Engineer: The target is a nucleotidyltransferase domain-containing protein from Candidatus Pacearchaeota archaeon: MDKKKSIKIIKEFAKKLGKEYDIERIIFFGSRATGNYSRDSDIDLIIVSEDFKGMNRLQRGVNMYNYWPWIIPVDFICLTKNEFNQLKNKITIVQQAIKEGILFN

The starting minibinder is: MSEEDEEDLDEFEAFMREIGQRLAELVNSLDDEDDPLTRLLRRIIKRYYALIRIFLQRPSRDVEELRRELEEYKRLIEADLEELRARQ

A model of the two together, with the target as the first chain:
Amino acid sequence: MDKKKSIKIIKEFAKKLGKEYDIERIIFFGSRATGNYSRDSDIDLIIVSEDFKGMNRLQRGVNMYNYWPWIIPVDFICLTKNEFNQLKNKITIVQQAIKEGILFN
Amino acid sequence: MSEEDEEDLDEFEAFMREIGQRLAELVNSLDDEDDPLTRLLRRIIKRYYALIRIFLQRPSRDVEELRRELEEYKRLIEADLEELRARQ
């Protein structure tokens, strides 16, 4: 699946998710976003929402699968606004995603 | 589909149900920390949902290719669960 198809899928995901969550930011990153990918590569997403407050990080990701009907594997990193801000200022995968990723919303 | 293929798919369906119940319990029991156990569990969850999505292709897929993909994900999930037990 090429980058353009991945972007279309992510837009549909974001639209469905936005009906239930107040989404501040979605960042598409990783090999499929940069174009250096294999057939088996995951879609990698960071999702930022204050609605994640009070949920542990694993449960946040599990909840996101309710909005992902596509077969392509996806890895969700779900953060509150404060968590995102803390991680973007350190040498982290979040900082790299901001640098290399494609921003939605 | 043959009778043997139906029995194999029933076994995968039972596996997915068992793992789903197990994962729900594990998610509730782990702290929200960025540690090796949390990363391992996140990988298991990703693989579990991939397995479900592959299984849902069964009406339109070649049975032999489908079975190979299901068996590979099942093996990966089983190995991850064994690693999780070894770390506890």
């Amino acid at each position: 699946m090429d980058k353009k198809k991945s972007i279309k899928i992510i837009k549909e995901f974001a639209k469905k998710l936005g009906k239930e969550y107040d989404i501040e930011r979605i960042i598409f990153f990783g090999s499929r976003a940069t174009g250096n990918y294999s057939r088996d590569s995951d879609i990698d997403l960071i999702i930022v929402s204050e609605d994640f407050k009070g949920m542990n990080r694993l449960q946040r990701g599990v909840n996101m699968y309710n909005y992902w009907p596509w077969i392509i594997p996806v890895d969700f990193i779900c953060l509150t606004k404060n968590e995102f801000n803390q991680l973007k200022n350190k040498i982290t995968i979040v900082q790299q995603a901001i640098k290399e990723g494609i921003l939605f919303n | 589909m043959s009778e043997e293929d139906e029995e194999d798919l029933d076994e995968f369906e039972a596996f997915m149900r068992e793992i789903g119940q197990r994962l729900a319990e594990l998610v509730n029991s782990l702290d929200d920390e960025d540690d090796p156990l949390t990363r391992l569990l996140r990988r298991i969850i990703k693989r579990y949902y991939a397995l479900i999505r592959i299984f849902l292709q069964r009406p339109s897929r070649d049975v032999e290719e489908l079975r190979r993909e299901l068996e590979e994900y099942k093996r990966l999930i089983e190995a991850d669960l064994e690693e999780l037990r070894a770390r506890q």

Analyst: All structures and effects of edits here are computed predictions, not measurements.

Engineer: What does R53L do? The binder's R53 hydrogen-bonds to the backbone of target Y65 and W68 and lies against P69, W70 and I71.

Analyst: Predicted affinity is about the same. Leucine keeps only target P69 and I71, so its nonpolar contact may offset the lost hydrogen bonds.

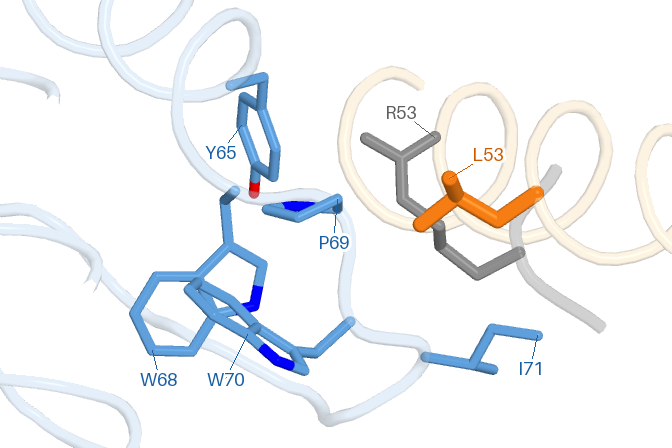
R53L beside target Y65 and W68 to I71, with the old side chain gray, the new one orange and target residues blue. Each close-up shows one of several predicted models, with close polar atoms joined by dashes; the text goes by what most predictions agree on, which may be fewer bonds.

Engineer: And L30M, where a binder loop grazes target N56 and L58?

Analyst: No real change is predicted. Methionine only brushes target L58, probably too lightly to matter.

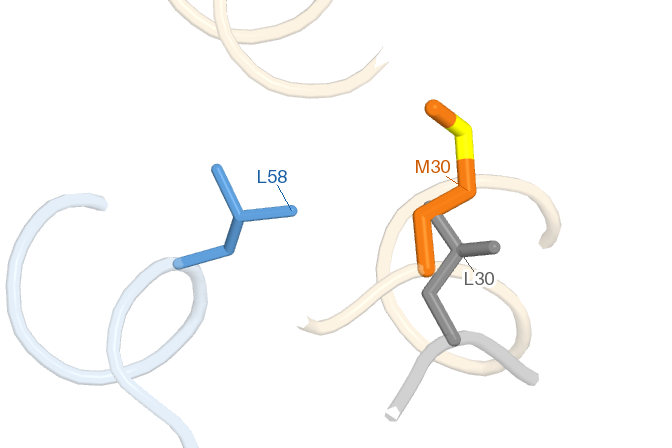
L30M beside target L58.

Engineer: What about V27W+D32G+Y49F? Binder V27 contacts target L58 and Q59, with a backbone hydrogen bond to N56. Binder D32 has no steady partner, and Y49 meets target Y65.

Analyst: The predicted loss is large, and the binder cannot be placed reliably. Tryptophan may be too bulky here, though the edits came together.

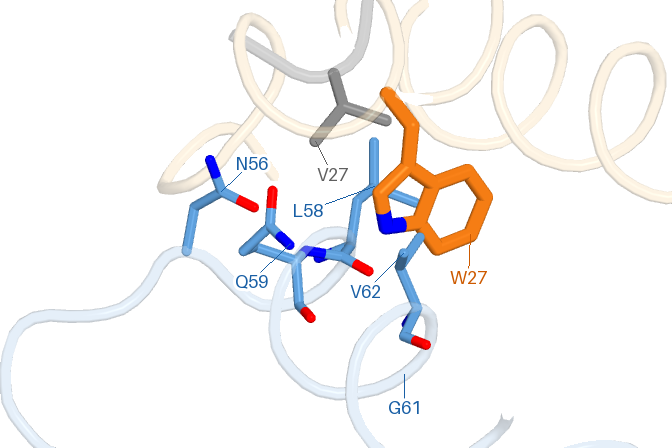
V27W laid onto the earlier pose, near target N56, L58, Q59 and V62.

Engineer: How about Q57N, where the binder's second helix touches target I71?

Analyst: Predicted affinity holds level. The shorter amide still reaches I71, and binder A50 now meets target P73 without evident benefit.

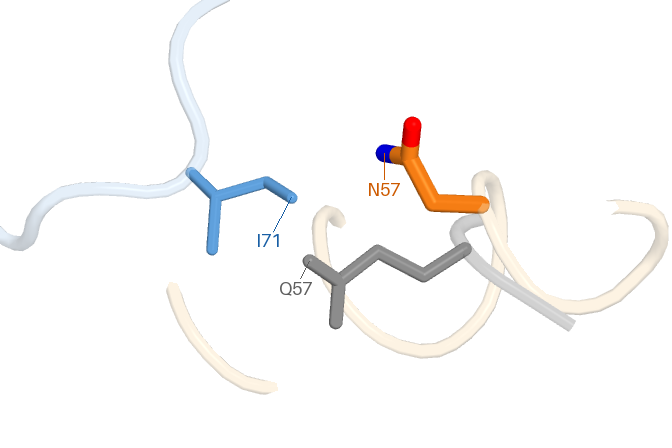
Q57N beside target I71.

Engineer: And R42I? That binder arginine rests against target L58.

Analyst: Predicted affinity is lower, with no dependable pose. A stiff, branched side chain may substitute poorly for arginine's reach and charge.

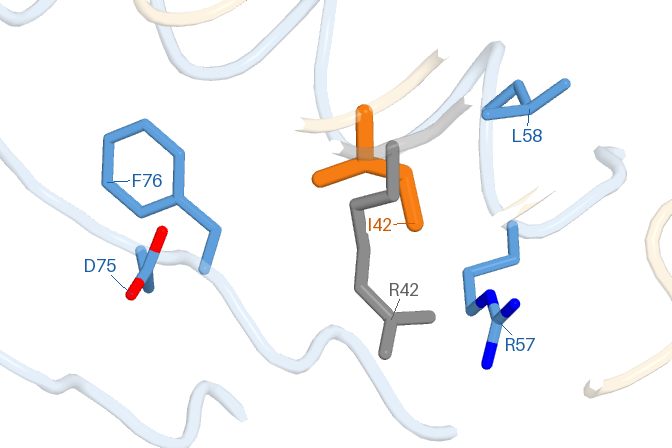
R42I near target R57, L58, D75 and F76.

Engineer: What of Y49F+E64K+L66A? Binder Y49 touches target Y65; the other two, in the third helix, make no lasting target contact.

Analyst: The prediction hardly moves, so the start remains the running best. Phenylalanine meets target V62 and Y65, suggesting the hydroxyl is dispensable, while the other positions stay off the interface.

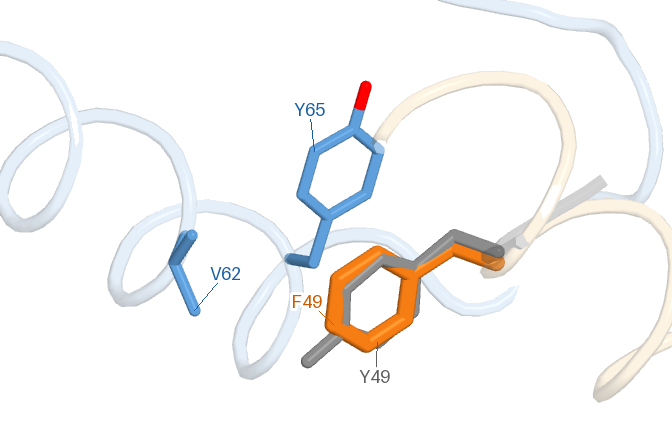
Y49F beside target V62 and Y65.

Engineer: What happens with T38E? This threonine in the binder's second helix leans on target L58.

Analyst: It brings a large predicted gain and becomes the running best. Glutamate forms a salt bridge with target R57, and binder L30 settles against target L58. Pairing opposite charges is the likely reason.

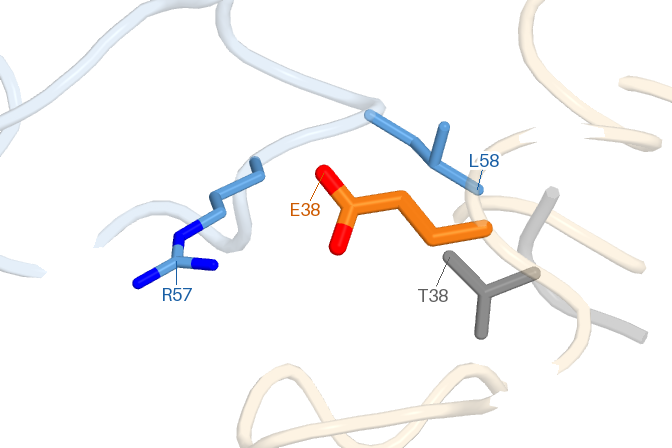
T38E beside target R57 and L58.

Engineer: And E38K, replacing the glutamate paired with target R57?

Analyst: Predicted affinity is far lower, and no reliable pose emerges. Lysine removes the salt bridge and probably repels that arginine.

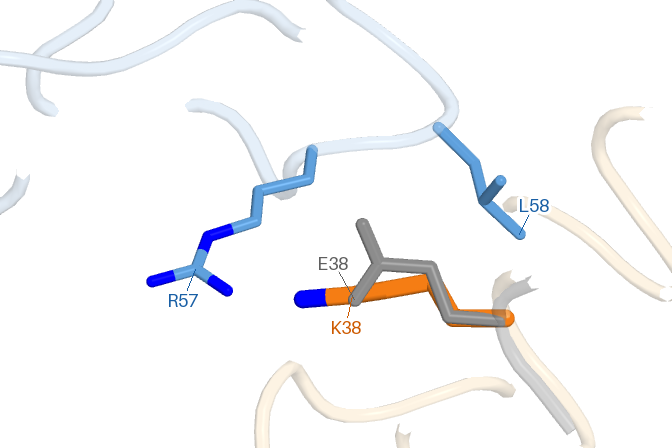
E38K laid onto the earlier pose, near target R57 and L58.

Engineer: How does V27A fare? The valine, in the binder's first helix, contacts target N56, L58 and Q59.

Analyst: There is a predicted loss. Alanine retains target L58 and the backbone bond to N56 but loses Q59, so it seems too small to fill the space.

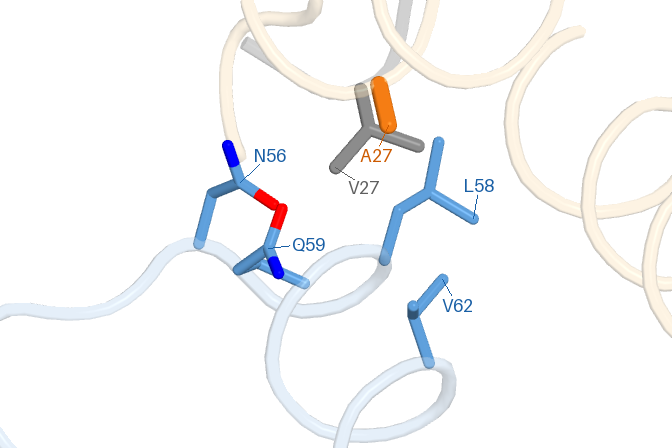
V27A near target N56, L58, Q59 and V62.

Engineer: What about I54L? Binder I54 only skims target I71.

Analyst: Predicted affinity is higher, making this mutant the running best. Leucine sits against I71, as does binder P59, and binder Q57 hydrogen-bonds to the backbone of target P69. Moving the side chain's branch outward may let this end of the helix fit more closely.

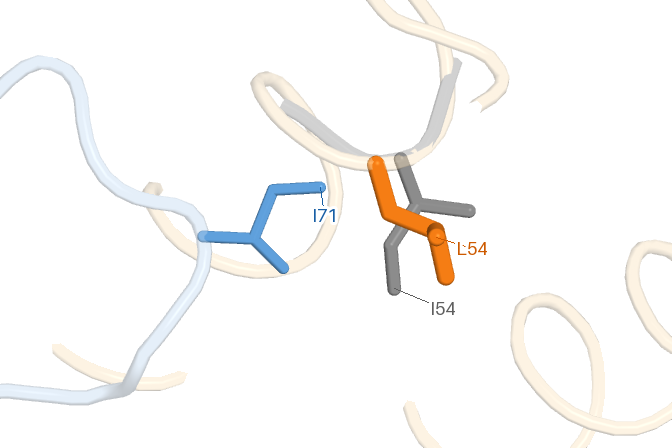
I54L beside target I71.

Engineer: And R53Y? Binder R53 currently bonds to the backbone of target Y65 and W68 and touches P69 and I71.

Analyst: A large loss is predicted. Tyrosine lies against target W70 and I71 without those bonds. Binder E38 and R42 pick up target L58, but binder K46 leaves target P73, V74 and D75. Since leucine was tolerated earlier without the bonds, the ring's bulk may be shifting the helix.

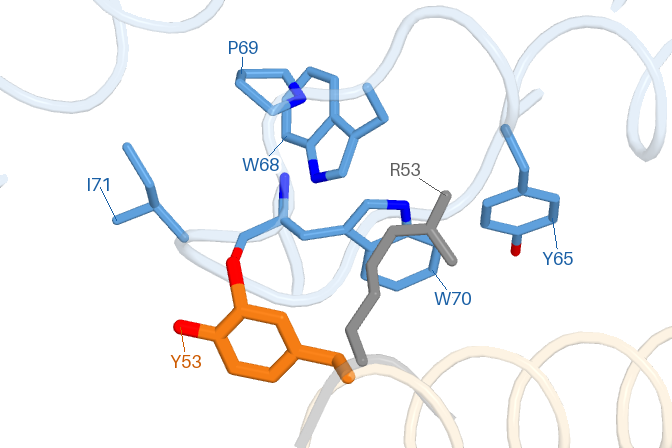
R53Y near target Y65 and W68 to I71.

Engineer: Does E69L matter? It is in the binder's third helix, with no regular target partner.

Analyst: Predicted affinity is essentially unchanged, presumably because leucine also stays clear of the target.

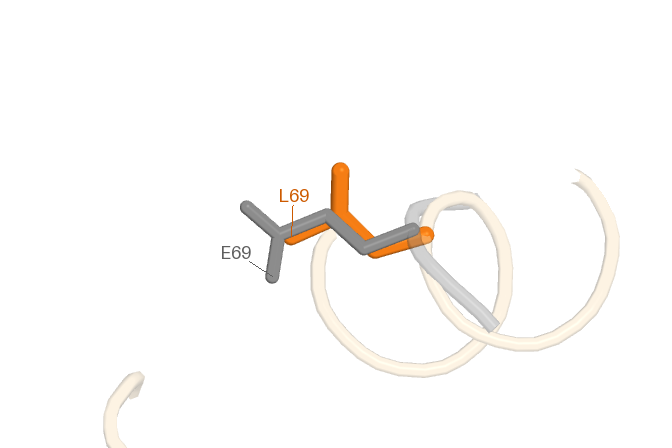
E69L, with no target residue close enough to draw.

Engineer: What about L30F+E38S+Y49F? The old binder residues meet target L58, R57 and Y65, respectively.

Analyst: This mutant has lower predicted affinity. Binder F30 makes a backbone hydrogen bond to target N56, F49 adds target V62, and R42 gains target L58. Serine merely grazes L58, and losing the salt bridge to target R57 plausibly outweighs those additions.

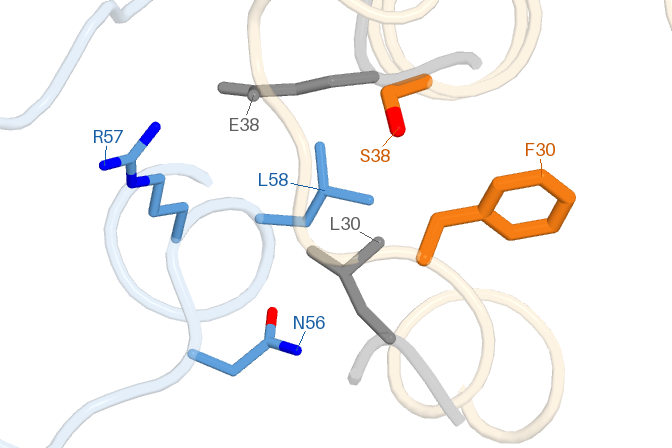
L30F+E38S near target N56, R57 and L58.

Engineer: And Y49F alone, at the binder tyrosine facing target Y65?

Analyst: Neither gain nor loss is predicted. Phenylalanine again contacts target V62 and Y65. Either ring seems adequate, which points to the accompanying edits in the earlier losses involving Y49F.

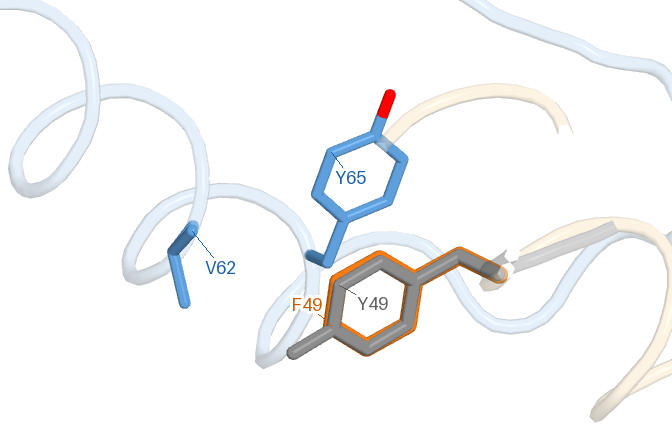
Y49F beside target V62 and Y65.

Engineer: How about S29A+L30F+I45V? Binder S29 has no stable contact, L30 touches target L58, and I45 lies against target V62 and Y65.

Analyst: Together they give a predicted gain and become the running best. Binder A29 stays uninvolved, V45 keeps the same partners, and F30 contacts target N56 and L58, with a backbone hydrogen bond to N56. Binder V27 also reaches target V62, and D32 forms a salt bridge with target R57. The loop may be better seated, but no single edit can take the credit.

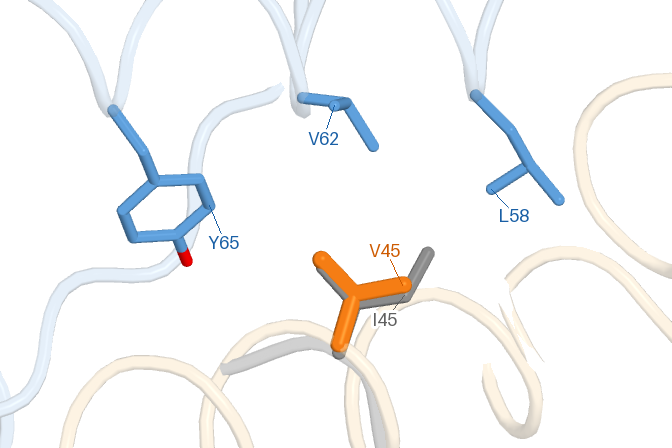
I45V near target L58, V62 and Y65.

Engineer: What does D80N do? That aspartate in the binder's third helix has no consistent target contact.

Analyst: Predicted affinity is much lower, although asparagine has no such contact either. Binder R42 loses target I77, and K46 loses target P73 and V74, while binder Y49 gains target V62 and R53 adds contacts with target W68 and W70. The contacts don't explain how this edit causes the shift.

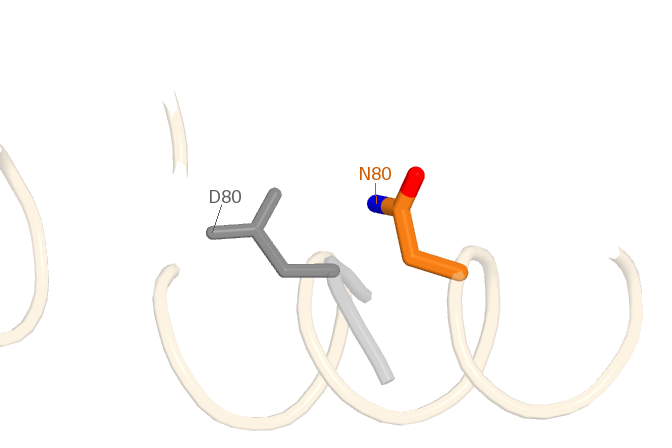
D80N with the old binder laid onto the new pose and no target residue close enough to draw.

Engineer: And E38M+R53H+L54T? Binder E38 pairs with target R57, R53 bonds to the backbone of target Y65 and W68, and L54 touches target I71.

Analyst: The result is a large predicted loss, with no trustworthy placement. The edits probably weaken both ends of the second helix's contact surface, but their shares cannot be separated.

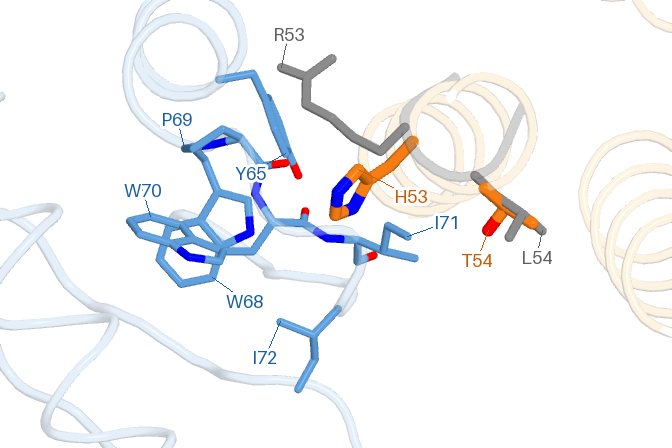
R53H+L54T laid onto the earlier pose, near target Y65 and W68 to I72.

Engineer: Which design is best overall?

Analyst: The one carrying S29A+L30F+T38E+I45V+I54L, with a confidently modelled interface and far higher predicted affinity than the start: MSEEDEEDLDEFEAFMREIGQRLAELVNAFDDEDDPLERLLRRIVKRYYALIRLFLQRPSRDVEELRRELEEYKRLIEADLEELRARQ

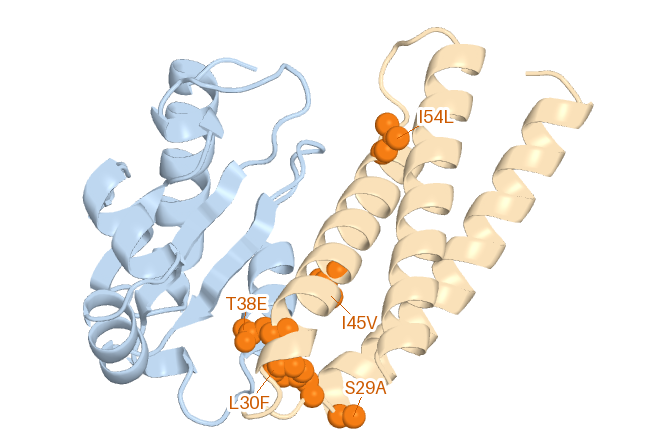
The final complex, with the target pale blue, the binder pale orange and the changed side chains as orange spheres.

Engineer: What does this target want from a binder?

Analyst: The predictions favor negative charge around target R57, most clearly glutamate at binder position 38, joined by binder D32 and D35. Binder R42 and K46 supply positive partners for target D75 and D42, respectively.

They also favor nonpolar cover over target L58, V62 and Y65, provided by binder V27, F30, L41, V45 and either tyrosine or phenylalanine at 49. Target I71 is better served by leucine than isoleucine at binder 54. Arginine at 53 reaches the target backbone, though leucine was tolerated there in the starting design.

On the binder, they argue against giving up the acid at 38, shrinking 27 to alanine, and placing isoleucine at 42 or tyrosine at 53. Tryptophan at 27 is suspect too. They also favor keeping D80, even though it lies outside the interface.